Biochemist: The target is a ubiquitin-conjugating enzyme family protein from Trichomonas vaginalis, with this sequence: MNAKRIQMEFKSLNEKSPGRATAEFVEDNINNWNISFPGPAGTPYEGFRIKLHLTLPAKYPHQAPDVRFSPPIFHPNVDENGDICWGEDHYKASMHILDIVQIIIDMLKNPNIEKVRDMEAGKLYAENRPQFDKIVKQKLASTHSKL

The starting minibinder is: RKLSFFYILIILVRYFRKELEENEDKDDIRDELRDFLRDNLEQFGDDDDDFDTDDTNVSSDDKKEIRRLMRKVVNDNDEDAMYKLAELVKKIRL

Structural biologist: All structures and binding effects here are computed, and only experiments could confirm them.

Biochemist: Does L3Y+L12F+Y15Q in the binder leave binding unchanged?

Structural biologist: No, predicted binding goes up, and this mutant becomes the parent sequence. In the binder's first helix, F12 keeps leucine's contacts with target A3, Q7 and I30 and also reaches I6 and F25, plausibly filling a hydrophobic patch better. Loop residue Y3 adds target F10, K11 and E15 to its N14 contact, while Q15 lies against target M1 and I30 as tyrosine did. No substitution can be credited alone.

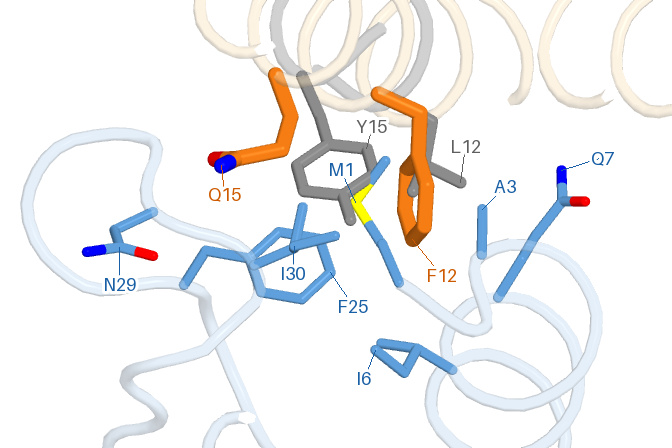
L12F and Y15Q near target M1, A3, I6, Q7, F25 and I30, with old side chains gray, new ones orange and target residues blue. Throughout, dashed lines are the polar contacts of just the one model drawn; some don't hold up in repeat predictions, and the text doesn't count them.

Biochemist: If R1K+E32A were adopted, would it be worth keeping?

Structural biologist: Not especially; predicted binding barely changes, so the parent stays. Neither arginine nor lysine at the binder's tip steadily contacts the target. E32, in its second helix, only grazes target M1, and losing that touch appears to cost little.

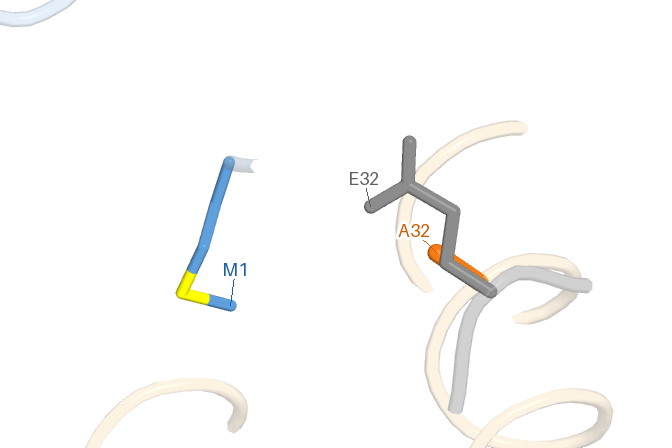
E32A beside target M1.

Biochemist: Relative to the parent sequence, is Y3Q+I8Y+Q43W a tighter or a looser binder?

Structural biologist: Much looser by prediction, with no reliable placement on the target, so it is dropped. Glutamine removes the Y3 ring from target F10, and tyrosine may crowd the space I8 occupies against target Q7, F10 and K11. Tryptophan adds bulk where Q43 merely brushes target K11. Any of these could be responsible.

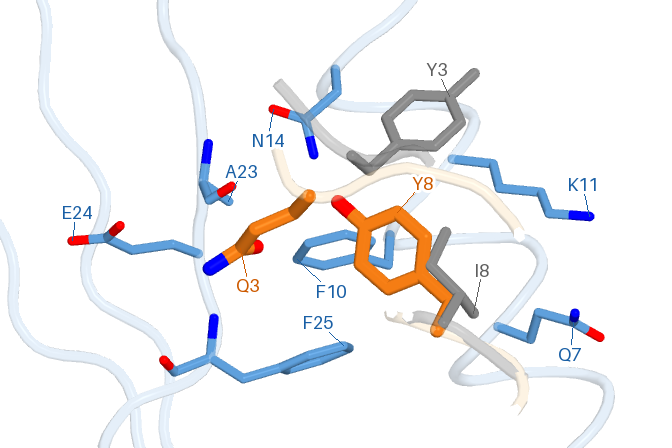
Y3Q and I8Y overlaid on the parent's pose, near target Q7, F10, K11 and N14.

Biochemist: Q15E+F36Q: keep or toss, binding-wise?

Structural biologist: Toss; predicted binding worsens sharply, and the docking becomes uncertain. Q15E puts a charge beside hydrophobic target M1 and I30, while F36Q takes away the second helix's ring against target A3 and Q7. Both plausibly make this surface less favorable to bury.

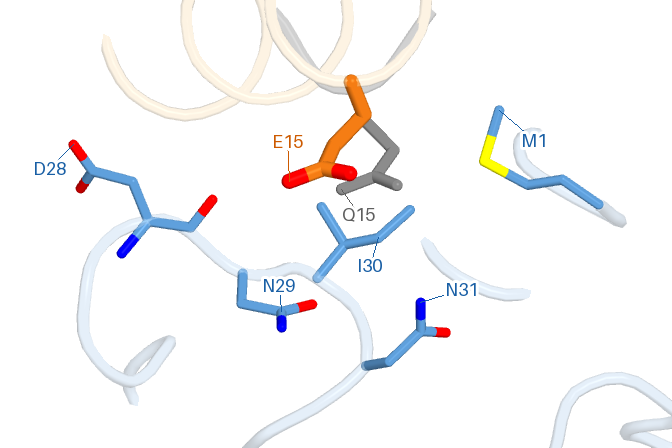
Q15E overlaid on the parent's pose, near target M1, D28 and I30.

Biochemist: Good or bad for binding: E19N+E32M?

Structural biologist: Very bad, as modelled: no dependable complex emerges, and the parent stays. Binder E19 rests against target M1, which E32 just skims. Shortening one and making the other hydrophobic might disturb that corner, but such modest contacts don't explain so large a loss.

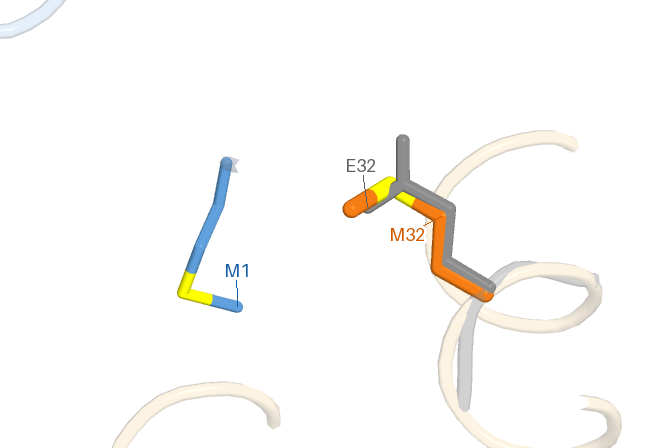
E32M overlaid on the parent's pose, beside target M1.

Biochemist: Does D39F+R93K leave binding unchanged?

Structural biologist: No, computed binding goes up, making this the new parent sequence. In the second helix, D39 forms a salt bridge with target K4; phenylalanine gives that up but lies against both K4 and M8. Lysine's long hydrocarbon stem and methionine are good partners for a ring. Elsewhere, binder Y7 gains a hydrogen bond to target D28. Position 93 has no steady contact either way, so D39F is the likelier cause, though it isn't isolated.

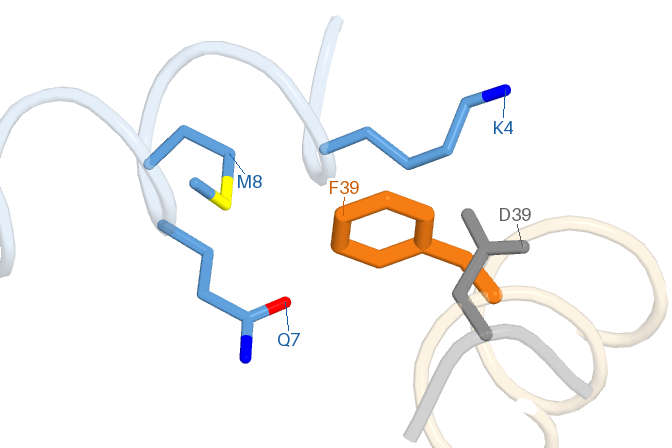
D39F with target K4, Q7 and M8.

Biochemist: Would I8V+D54S be worth adopting?

Structural biologist: Not especially; expected binding barely moves, and the parent stands. The shorter valine gives up target Q7 but holds on to F10, which may be the contact that matters. Binder position 54 sits in a loop and engages the target with neither side chain.

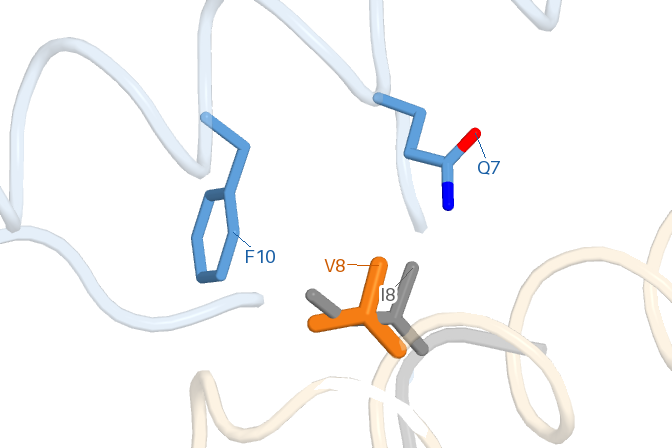
I8V with target Q7 and F10.

Biochemist: Is F12Q+Q15R tighter or looser than the parent sequence?

Structural biologist: Far looser in the prediction, without a trustworthy binding position, so it is discarded. F12Q swaps the ring nestled among target A3, I6, Q7, F25 and I30 for a polar amide, and Q15R brings a long, charged side chain to target M1 and I30. Losing the ring seems the larger insult, but the two aren't separated.

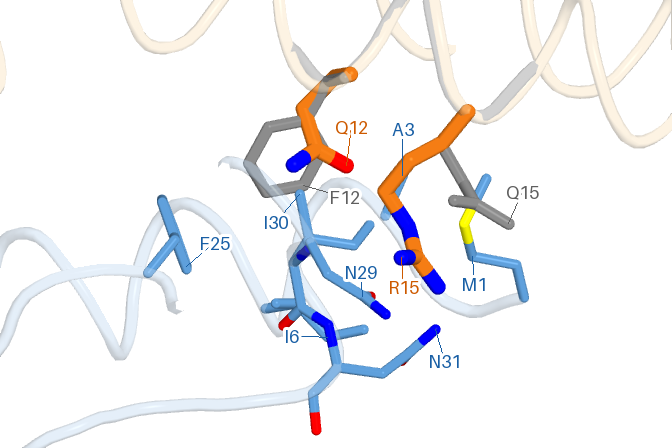
F12Q and Q15R overlaid on the parent's pose, near target M1, A3, I6, F25 and I30.

Biochemist: Keep or toss I8V+K84E?

Structural biologist: Either; predicted binding is about the same, so the parent is retained. Valine again keeps target F10 and lets go of Q7. The charge reversal at position 84, in the binder's fifth helix, involves no steady target contact, which probably explains why it is tolerated.

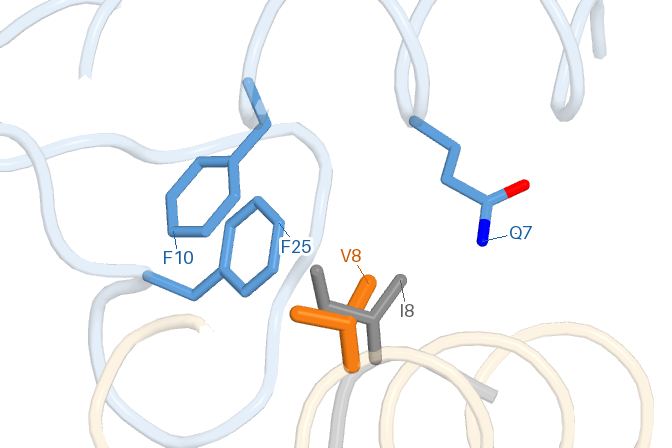
I8V with target Q7, F10 and F25.

Biochemist: Is Y3F+Y7A+F12Y good or bad for binding?

Structural biologist: Very bad by computation, with no convincing docked arrangement, and it isn't carried forward. Y7A removes both a hydrogen bond and side-chain contact with target D28. F12Y pushes a hydroxyl into the largely hydrophobic patch around target I6, F25 and I30. Y3F preserves a ring for target F10 and looks mildest, though the blame can't be divided.

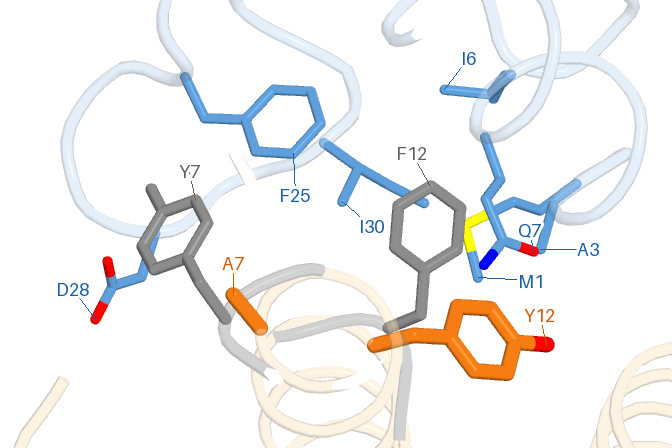
F12Y and Y7A near target A3, I6, F25, D28 and I30.

Biochemist: Does E32Q+D35M leave binding unchanged?

Structural biologist: No, predicted binding goes down, and the parent stays. In the second helix, D35 forms a salt bridge with target K4, whereas methionine finds no steady partner. Q32 grazes target M1 just as glutamate does, so the lost polar interaction is the more plausible cause.

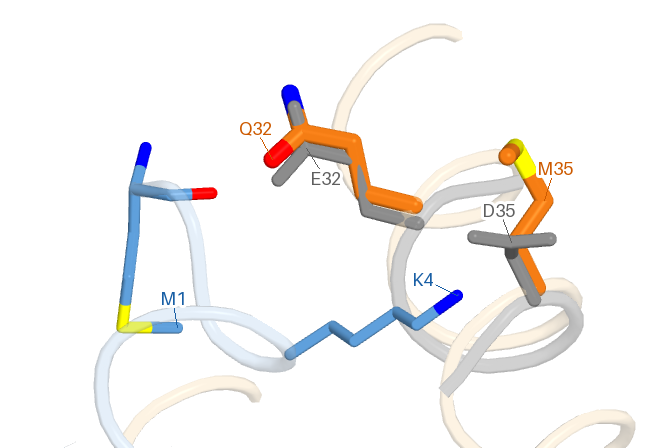
E32Q and D35M with target M1 and K4.

Biochemist: If K2R+Y3K+F36L were adopted, would it be worth keeping?

Structural biologist: No, modelled binding declines with it. Binder position 2 has no steady contact before or after. K3 still meets target F10, but without an aromatic face, and L36 touches target A3 and K4 where phenylalanine touches A3 and Q7. Losing either ring could make the fit less snug.

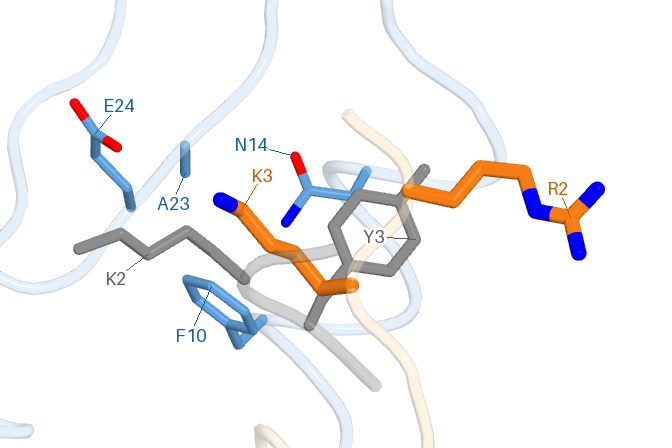
Y3K and K2R near target F10, N14, A23 and E24.

Biochemist: Relative to the parent sequence, is F5Y+I8V tighter or looser?

Structural biologist: Tighter, as predicted, and it becomes the parent sequence. V8 trades target Q7 for F25 while keeping F10. Y5, also in the first helix, just brushes target Q7, where phenylalanine has no steady contact. Binder K2, F36 and F44 pick up target E24, K4 and K11, respectively. Since I8V makes little difference in the earlier mutants, F5Y or the pairing may be responsible, perhaps by subtly reseating the binder.

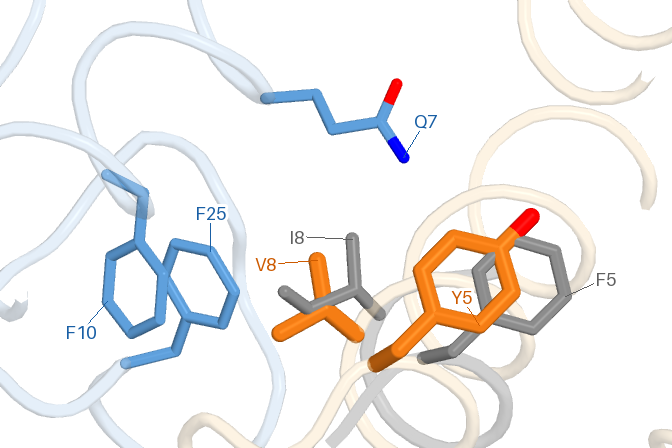
I8V and F5Y with target Q7, F10 and F25.

Biochemist: R38L+S60N: keep or toss?

Structural biologist: Either; computed binding is essentially unaffected, so the parent remains. Neither position, in the binder's second and fourth helices, steadily contacts the target before or after. Other contacts shuffle, with binder Y3 gaining target K11 and E15 and binder Y7 losing its hydrogen bond to target D28, to no clear net effect.

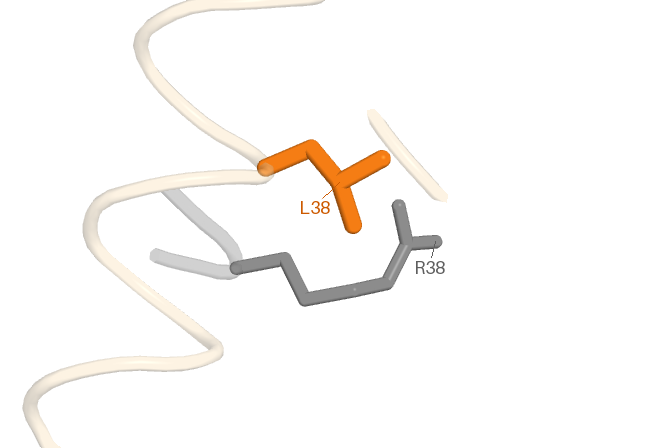
R38L, with no target residue close enough to be drawn.

Biochemist: Good or bad for binding: E19Q+D35S?

Structural biologist: Neither, according to the prediction, and the parent is kept. Q19 loses glutamate's contact with target M1, as do binder Q15 and F16. Serine replaces the D35 salt bridge with a hydrogen bond to the same target K4. Set beside the methionine mutant, this suggests that position 35 needs a polar partner for K4, but not necessarily a charge.

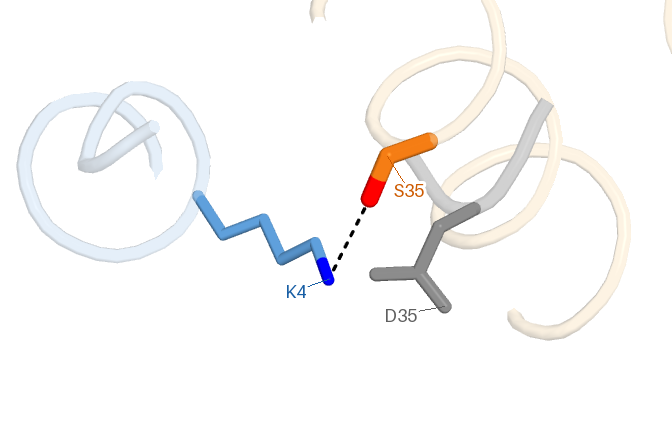
D35S with target K4.

Biochemist: Does I11Y+F36M leave binding unchanged?

Structural biologist: No, predicted binding drops steeply, leaving no credible bound structure, and the mutant is set aside. I11, in the first helix, fits against target F25 and D28, where tyrosine may be too large. Methionine replaces the rigid F36 ring against target A3, K4 and Q7 with a flexible chain. Every mutant that replaces F36 fares worse, though each carries other substitutions too.

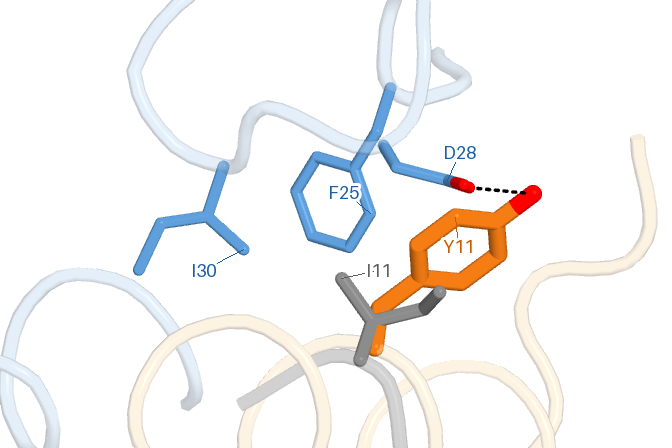
I11Y overlaid on the parent's pose, near target F25, D28 and I30.

Biochemist: Would R1S+L37I+E42K be worth keeping?

Structural biologist: No, expected binding declines with it. None of these positions steadily contacts the target, before or after, yet binder D35 and F36 lose hold of target K4, and binder F44 of target K11. Positions 37 and 42 lie in the second helix, so the substitutions may shift it, but direct contacts don't explain the result.

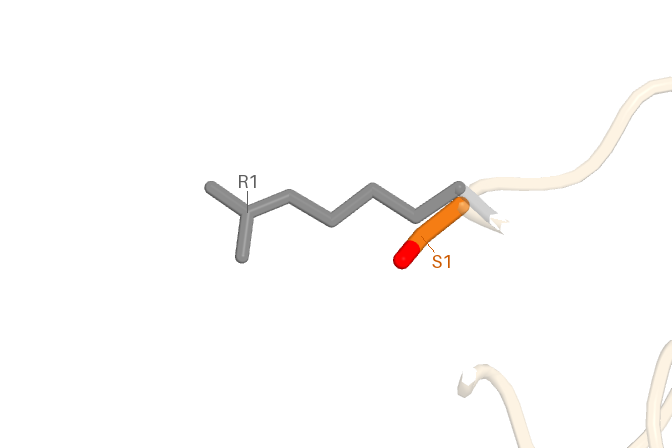
R1S, with no target residue near enough to be drawn.

Biochemist: Which design comes out best overall?

Structural biologist: The one carrying L3Y+F5Y+I8V+L12F+Y15Q+D39F+R93K. It is predicted to bind far better than the starting design, with a confidently modelled interface. Its sequence is: RKYSYFYVLIIFVRQFRKELEENEDKDDIRDELRDFLRFNLEQFGDDDDDFDTDDTNVSSDDKKEIRRLMRKVVNDNDEDAMYKLAELVKKIKL

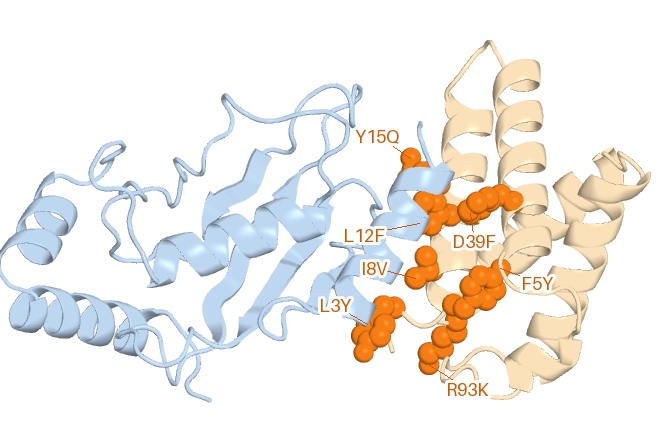
The whole final complex, with the target pale blue, the binder pale orange and side chains that differ from the start as orange spheres.

Biochemist: What does this target want from a binder?

Structural biologist: The predictions favor a hydrophobic core edged with polar contacts. In the binder's first helix, that means phenylalanine at 12 against target A3, I6, F25 and I30, valine or isoleucine at 8 against target F10, and isoleucine at 11 against target F25. Uncharged Q15 and F16 cover the region around target M1, Y7 and R14 pair with target D28, and loop residue Y3 offers a ring to target F10. Tyrosine at 5 accompanies a gain, despite little direct contact.

In the second helix, they favor phenylalanines at 36 and 39 along target A3, K4, Q7 and M8, aspartate or serine at 35 for target K4, and N40 hydrogen bonding to target Q7.

They argue against polar side chains at 12, charges at 15, bulky rings at 8 or 11, and removing the rings at 3, 7 or 36, though these lessons all come from combined substitutions. Positions away from the interface are mostly tolerant, but changes within the contacting helices can lower predicted binding without touching the target.